User: The target is a response regulator from Deinococcus: MSPATGTQTQIQTQPHHVLLVDDSHGDAFLMESCIELAGVSLQLSVALDGVEALEFLARERQEGRQPELMLLDLNMPRMNGFEVLESLRNTQDYQDLWVVVLTTSNTQIDRARARALGTDIFITKPFGLAETTQLLRKIEAALQGQLPWAELQTPPA

The starting minibinder is: MRVFRSVEEAVRYLRALYRRVSDENGAPAELRESLERFIDGVAGELGLLSNEQFQRLLRLLARYIRRYAQ

Structure prediction before any mutation:
């Protein structure tokens, strides 16, 4: 009398690991809250600046637990988002990491600069619970292959 | 369990809890200021939360403060 040993579940819905890089506790808590309250299937890690973000990525890579996506704010102390993008593009270690800019900036100069550093998706930070939840649902869908990443793009002003 | 009768009462309750937890944990000014902006930014949406969701938000906020206040 042996119980069945094999799992028939080839597709297990695991939370997709997302790294938020943002120096605002309010923005980080807003995102954590919306994930939890709406039951979005995302695991969120937070780095409060670019130095912390790169240290996190190096540690997680060494342990085989790299996030699938970085949501990157451009305006941060110590190491801003452009400096993070430069660091990521100067190595081959993070070729499988999606990087999406999530920032209050909407200037064409900032968009062009980030695009030159290899990042094509820009999202203006949502305001409040409803808009943040809607964004998180789109991110979840994109990570699942059910929504093109281009659909997340905030149109240029 | 209803914790407020108006949006203003919900905001006052959230602030009172947030400030108490921040004081008890010695939260630095940067964390407090950032969370005040969060509360102000979501104040108009608090009335859309069920009682259960509001209680969960309170527990999440307290946990966040304890984690980042050191």
């Amino acid at each position: 009398m042996s119980p069945a040993t094999g799992t028939q579940t080839q597709i297990q819905t695991q939370p997709h690991h997302v790294l938020l890089v943002d120096d605002s506790h309010g923005d980080a808590f807003l995102m954590e809250s919306c994930i939890e309250l709406a039951g979005v299937s995302l695991q969120l890690s937070v780095a409060l600046d670019g130095v912390e973000a790169l240290e996190f990525l190096a540690r997680e890579r060494q342990e085989g637990r790299q996030p699938e996506l970085m949501l990157l704010d451009l305006n941060m102390p110590r190491m801003n988002g452009f400096e993070v993008l430069e660091s990521l593009r100067n190595t081959q270690d993070y070729q499988d990491l999606w990087v999406v800019v999530l920032t209050t900036s909407n200037t064409q100069i900032d968009r062009a600069r980030a695009r030159a550093l290899g990042t094509d998706i820009f999202i203006t930070k949502p305001f409040g619970l409803a808009e943040t939840t809607q964004l998180l649902r789109k991110i979840e869908a994109a990570l699942q292959g059910q929504l093109p990443w281009a659909e997340l793009q905030t149109p240029p002003a | 369990m209803r914790v407020f009768r108006s949006v203003e009462e919900a905001v006052r309750y959230l602030r009172a809890l947030y400030r108490r937890v921040s004081d008890e944990n010695g939260a630095p000014a940067e964390l407090r200021e950032s969370l005040e902006r969060f509360i102000d930014g979501v104040a108009g949406e608090l009335g859309l939360l069920s009682n259960e969701q509001f209680q969960r938000l309170l527990r999440l906020l307290a946990r966040y403060i304890r984690r980042y206040a050191q």

How does it sit?

Model: All structures and binding outcomes here come from computer prediction, with nothing measured experimentally. The binder lays its second and third helices against a mostly helical site. Its L35, F38, L57, L60, L61 and Y64 surround target F29, while L31, S34, Y64 and Y68 meet target H25. At the edges, binder E45 hydrogen-bonds to the backbone of target L129 and A130, and binder R56 and R67 form salt bridges with target E36 and E32, respectively.

User: What do E30R and N51Q do? Neither original residue has a steady target contact.

Model: They are predicted to improve binding, and both carry forward into the running best. Binder R30 forms a salt bridge with target D23 and hydrogen-bonds to its backbone, while binder L60 gains target S33. Q51 makes no lasting contact, so the new charge pair is the likelier cause, though it is not isolated.

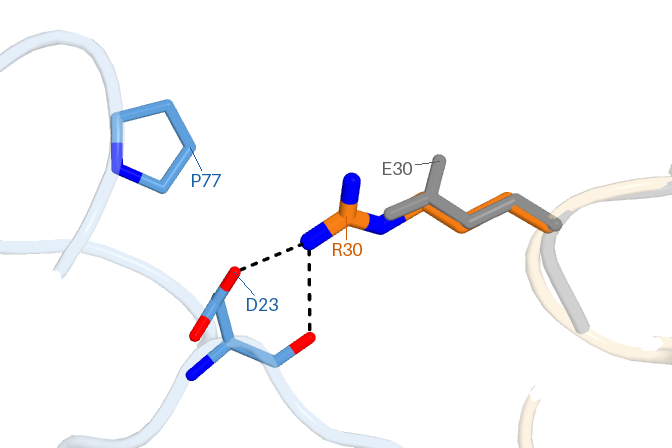
E30R beside target D23 and P77, with the old side chain gray, the new one orange and target residues blue. Dashes in these pictures mark polar contacts in a single prediction; the description keeps to bonds found in a majority of the models.

User: What about L35F and R63K? Binder L35 packs against target F29, and R63 grazes target E36.

Model: Predicted affinity is lower. F35 still meets target F29, but K63 has no steady partner and binder L60 loses target S33. The larger ring may crowd the packing.

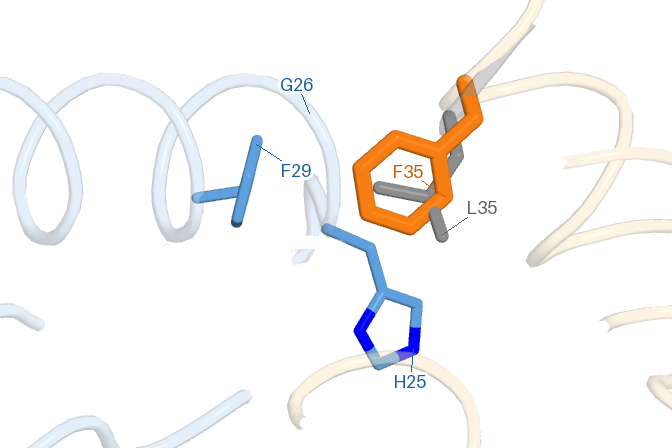
L35F with target H25, G26 and F29.

User: And E45Y with L61P? Binder E45 holds the target backbone at L129 and A130, and L61 touches target F29.

Model: This variant is predicted to bind far more weakly. The pose shifts, Y45 lies against target L37 instead, and binder S34 loses its backbone hydrogen bonds. P61 still touches target F29, but proline probably distorts the third helix.

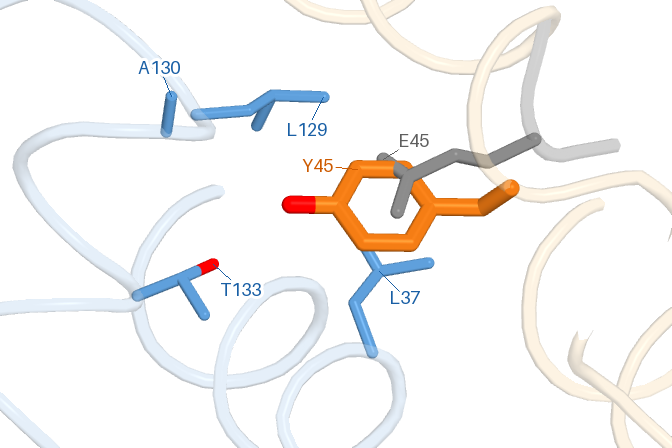
E45Y with target L37, L129, A130 and T133, the old binder overlaid on the new pose.

User: E36R and A43S change second-helix binder residues with no steady target contact. What happens?

Model: They are predicted to impair binding severely, and no reliable pose emerges. Direct contacts do not explain this.

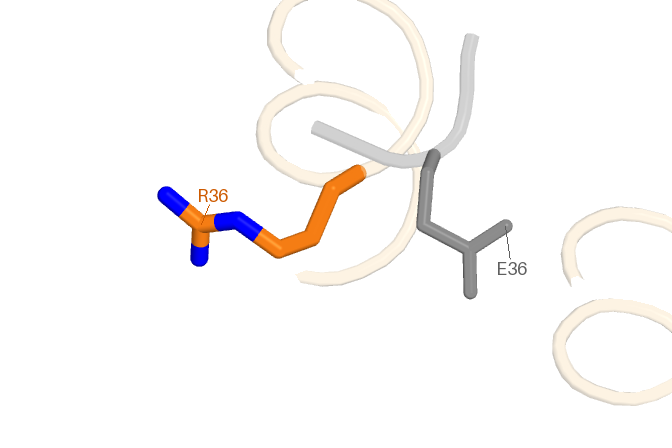
E36R, with no target residue near enough to draw.

User: How about L49R and L60I? Binder L49, in a loop, touches target L129, and L60 covers target F29, S33 and E36.

Model: Predicted affinity is much lower, and the binder's placement becomes uncertain. A charge beside a target leucine could be costly, as could a beta-branched side chain in the helix.

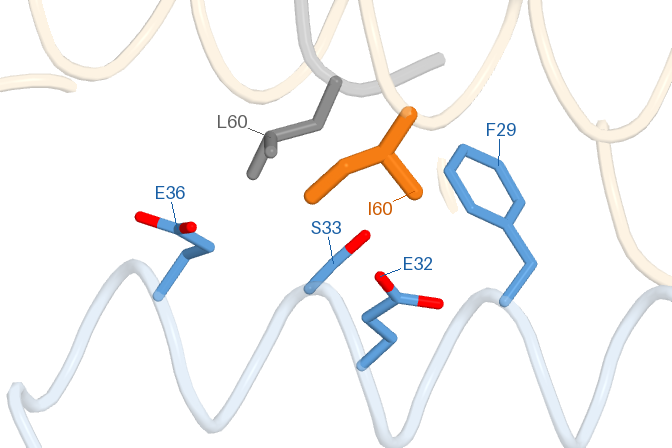
L60I with target F29, E32, S33 and E36.

User: What of L57S and R63H? Binder L57 rests on target F29, and R63 brushes target E36.

Model: The pair is predicted to impair binding greatly, leaving no trustworthy complex. Serine is probably too small and polar to cover the target's ring, though H63 may contribute.

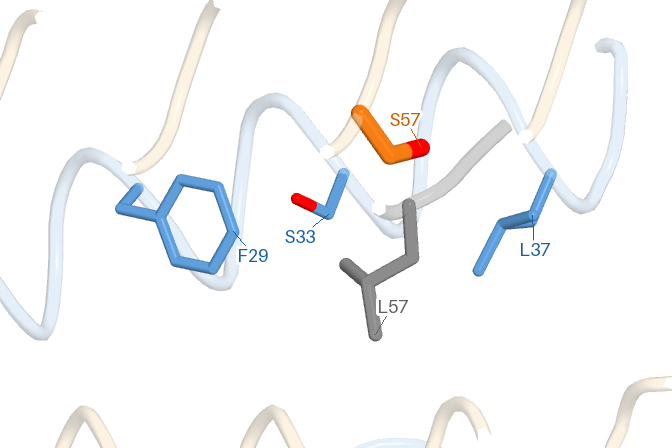
L57S with target F29, S33 and L37.

User: And L31P with L49V? These binder leucines touch target H25 and L129, respectively.

Model: The variant is predicted to bind much more weakly, without a settled pose. Proline may disrupt the second helix, and valine has less reach than leucine.

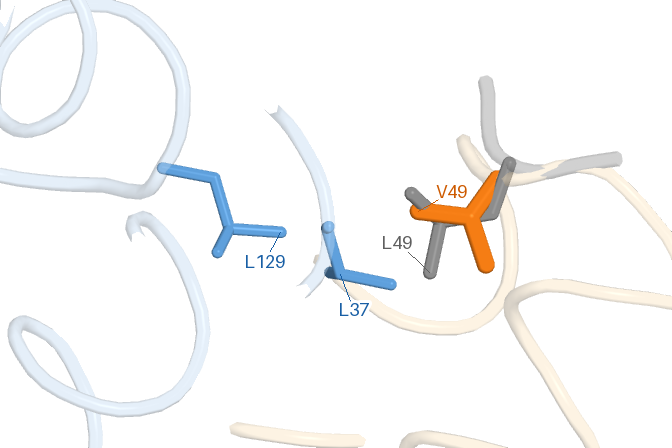
L49V with target L37 and L129.

User: What about R67H and Y68V? Binder R67 only skims target E32 here, and Y68 lies against target H25.

Model: Predicted affinity falls steeply, and the binder cannot be placed with confidence. Shorter side chains may leave this end of the site uncovered.

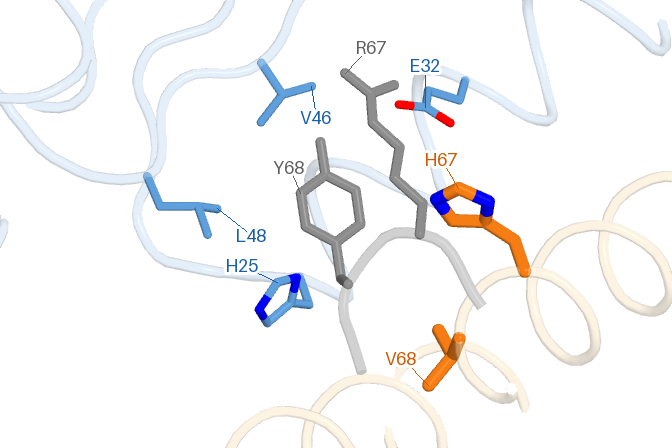
Y68V and R67H overlaid on the earlier pose, with target H25, E32, V46 and L48.

User: How do E45Q and Y64L fare? Binder E45 bonds to the target backbone, while Y64 hydrogen-bonds to target H25 and packs against it, F29 and E32.

Model: They are predicted to impair binding sharply, with no dependable pose. Leucine cannot supply tyrosine's hydrogen bonds, and neutral glutamine may hold backbone NH groups less well than glutamate.

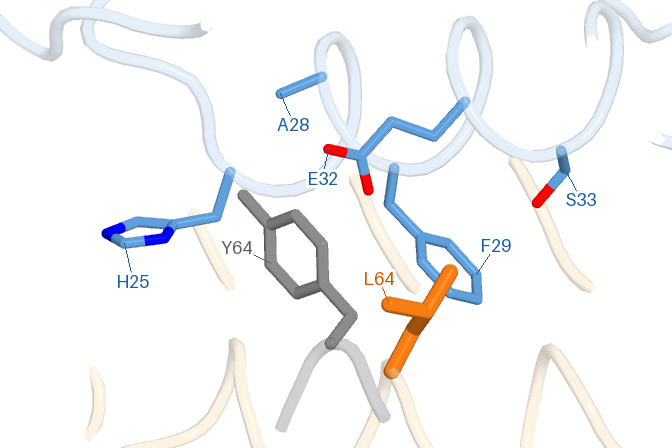
Y64L with target H25, A28, F29, E32 and S33.

User: And S34I with L60M? Binder S34 hydrogen-bonds to the backbone of target H25 and G26, and L60 spans target F29, S33 and E36.

Model: Predicted affinity is far lower, and the docking is unresolved. Isoleucine replaces a hydroxyl with bulk close to the target backbone, a plausible cause, although methionine could also fit poorly.

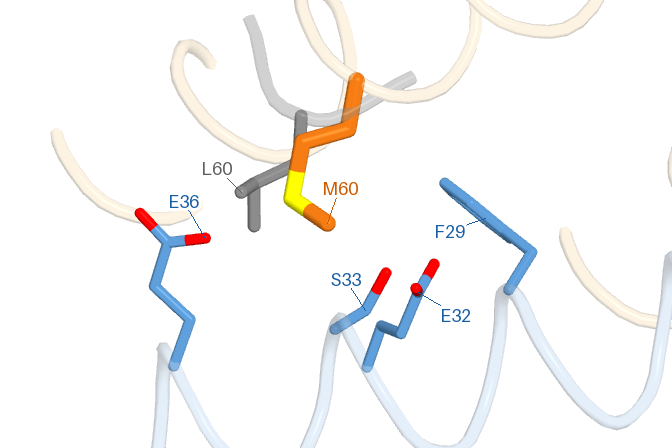
L60M with target F29, E32, S33 and E36.

User: What do F38M and L61V do? Binder F38 covers target G26, F29 and L30, and L61 meets target F29.

Model: This design is predicted to bind far more weakly and finds no convincing pose. Both replacements are hydrophobic, which suggests that shape matters too, perhaps especially the flat ring at binder position 38.

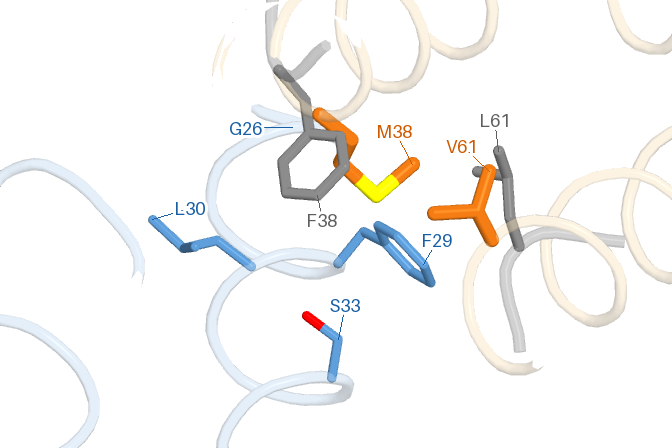
F38M and L61V overlaid on the earlier pose, with target G26, F29, L30 and S33.

User: What about Q53E and L61Y? Binder Q53 touches target L37, and L61 touches target F29.

Model: They are predicted to impair binding substantially. Y61 keeps contact with target F29, while E53 hardly reaches target L37. A negative charge near target E36, or tyrosine's bulk, could be responsible.

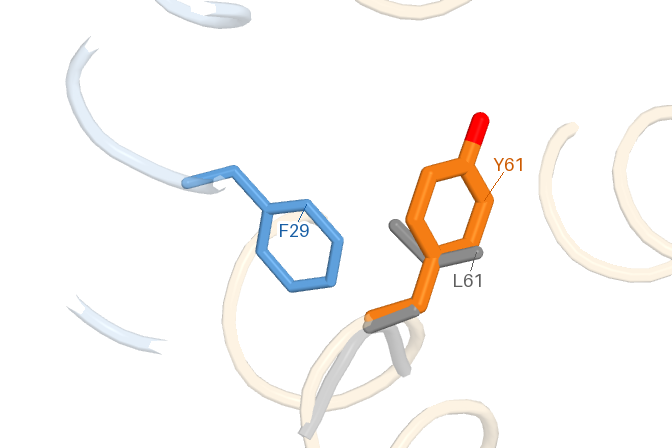
L61Y with target F29.

User: And R30D with Q55H? Binder R30 pairs with target D23, while Q55 has no steady contact.

Model: Predicted affinity drops a long way, and no pose is credible. Aspartate would face a like charge at target D23, consistent with the earlier gain when arginine replaced glutamate, though neither edit appears alone.

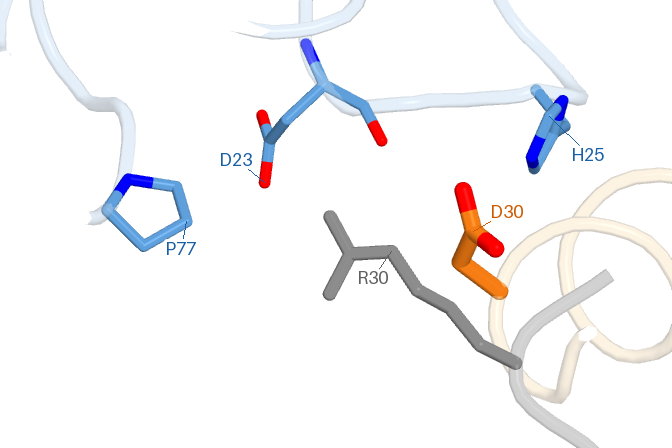
R30D overlaid on the earlier pose, with target D23, H25 and P77.

User: How about L61M and Y64H? Both original binder residues touch target F29, and Y64 also engages target H25 and E32.

Model: The variant is predicted to bind more weakly. Both replacements still meet target F29, and H64 hydrogen-bonds to target H25 and E32. However, it loses tyrosine's packing and backbone bond at target H25, so the smaller ring may be only a partial substitute.

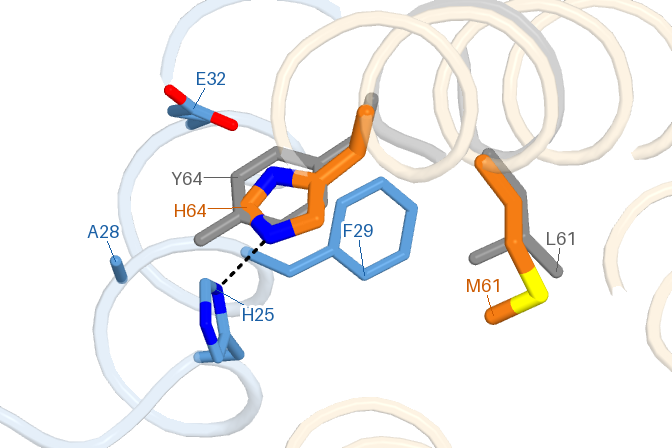
Y64H and L61M with target H25, A28, F29 and E32.

User: What of L31M and L35A? Binder L31 sits on target H25, and L35 on target F29.

Model: Predicted affinity is much lower. M31 keeps its contact, but A35 no longer reaches the target, and binder S34 stops packing against target H25. Alanine probably leaves a gap beside target F29.

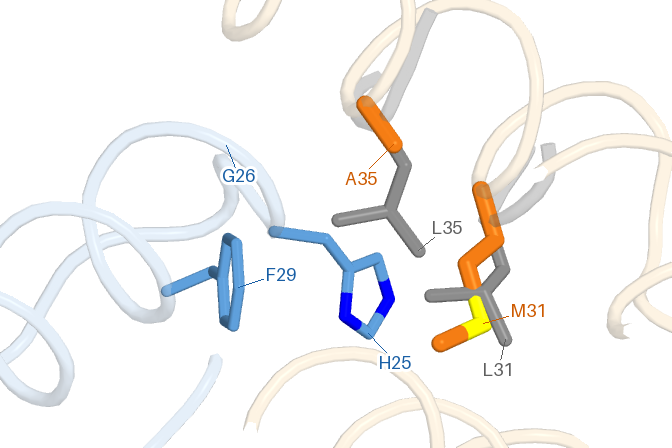
L31M and L35A with target H25, G26 and F29.

User: L17H and Y18N change first-helix binder residues with no steady target contact. What happens?

Model: This variant is predicted to bind more tightly and becomes the running best, keeping both edits. Neither new residue contacts the target, but binder R63 gains salt bridges with target E32 and E36, while binder Y64 stops packing against target E32. The effect seems indirect, perhaps through how the helices settle.

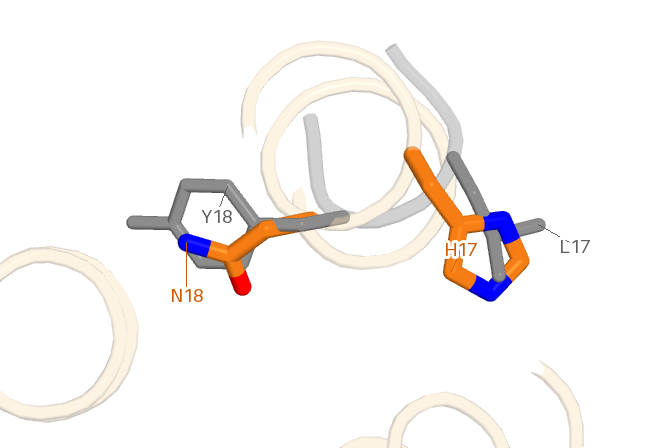
L17H and Y18N, with no target residue near enough to draw.

User: And F38Y with R56F? Binder F38 covers target G26, F29 and L30, and R56 bridges to target E36 and touches L37.

Model: Predicted affinity is about the same, so the running best stays. Y38 preserves the packing and adds a hydrogen bond to target S33, while F56 rests on target E36 without the salt bridge. A gain and a loss may cancel.

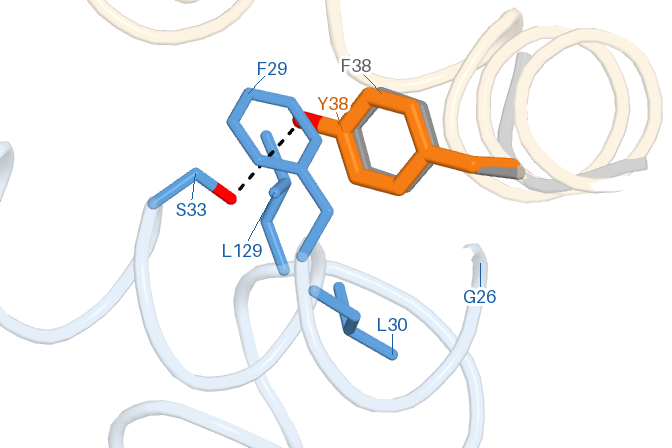
F38Y with target G26, F29, L30, S33 and L129.

User: What about L31D and Y68S? Both original binder residues pack against target H25, and Y68 also reaches target L48.

Model: They are predicted to impair binding heavily, leaving the pose in doubt. Small polar side chains probably strip away the cover around target H25.

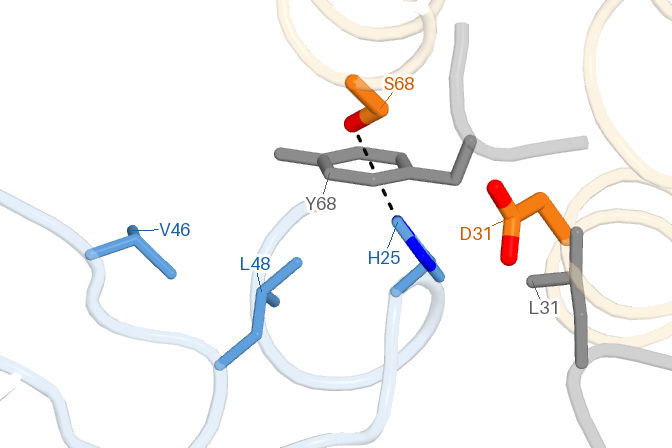
L31D and Y68S with target H25, V46 and L48.

User: And L61E with Y64W? Both original binder residues touch target F29, and Y64 also hydrogen-bonds to target H25.

Model: Predicted binding is essentially unchanged, and neither edit is kept. W64 retains that hydrogen bond and packs against target A28, F29 and E32, while E61 still touches target F29. Tryptophan's broad ring may offset a cost from glutamate, or position 61 may simply tolerate it.

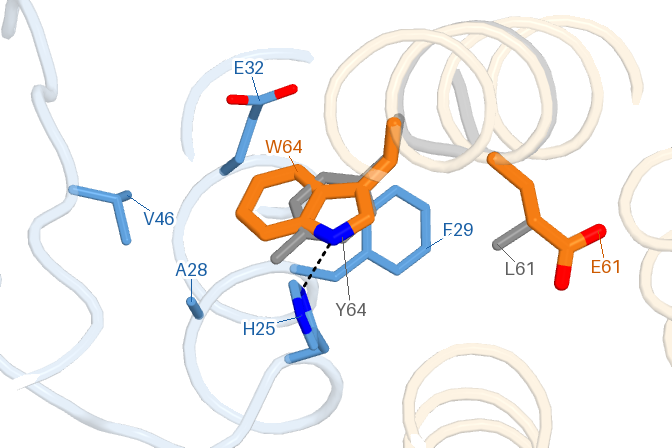
Y64W and L61E with target H25, A28, F29, E32 and V46.

User: Which design is best overall?

Model: The one carrying L17H, Y18N, E30R and N51Q. It is predicted to bind far more tightly than the start, with a confidently modelled interface: MRVFRSVEEAVRYLRAHNRRVSDENGAPARLRESLERFIDGVAGELGLLSQEQFQRLLRLLARYIRRYAQ

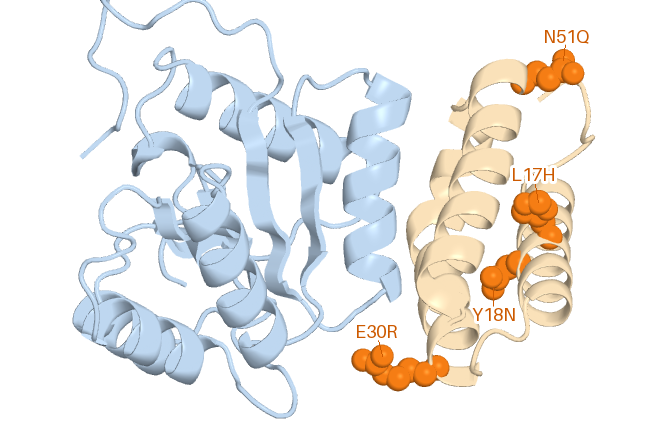
The whole final complex, with the target pale blue, the binder pale orange and side chains that differ from the start as orange spheres.

User: What does this target want from a binder?

Model: Edits come in pairs, so single-position preferences are inferences. The predictions favor enclosing target F29 with leucines at binder positions 35, 57 and 60 and an aromatic ring at 38. Leucine also suits 61, although glutamate passes alongside W64. Around target H25, they favor leucine at binder 31, a small hydrogen-bonding serine at 34, tyrosine or possibly tryptophan at 64, and tyrosine at 68.

At the rim, they favor binder E45 against the backbone of target L129 and A130, with hydrophobic V42 and L49 nearby. Arginines at binder 56, 63 and 67 complement target E32 and E36, though 56 may be replaceable. Arginine also appears preferable to an acid at binder 30, near target D23, although that bridge is not among the final design's main contacts.

The predictions argue against prolines in the contacting helices, shrinking the side chains around target F29 and H25, and assuming that hydrophobic residues are interchangeable or that positions away from the interface are free to change.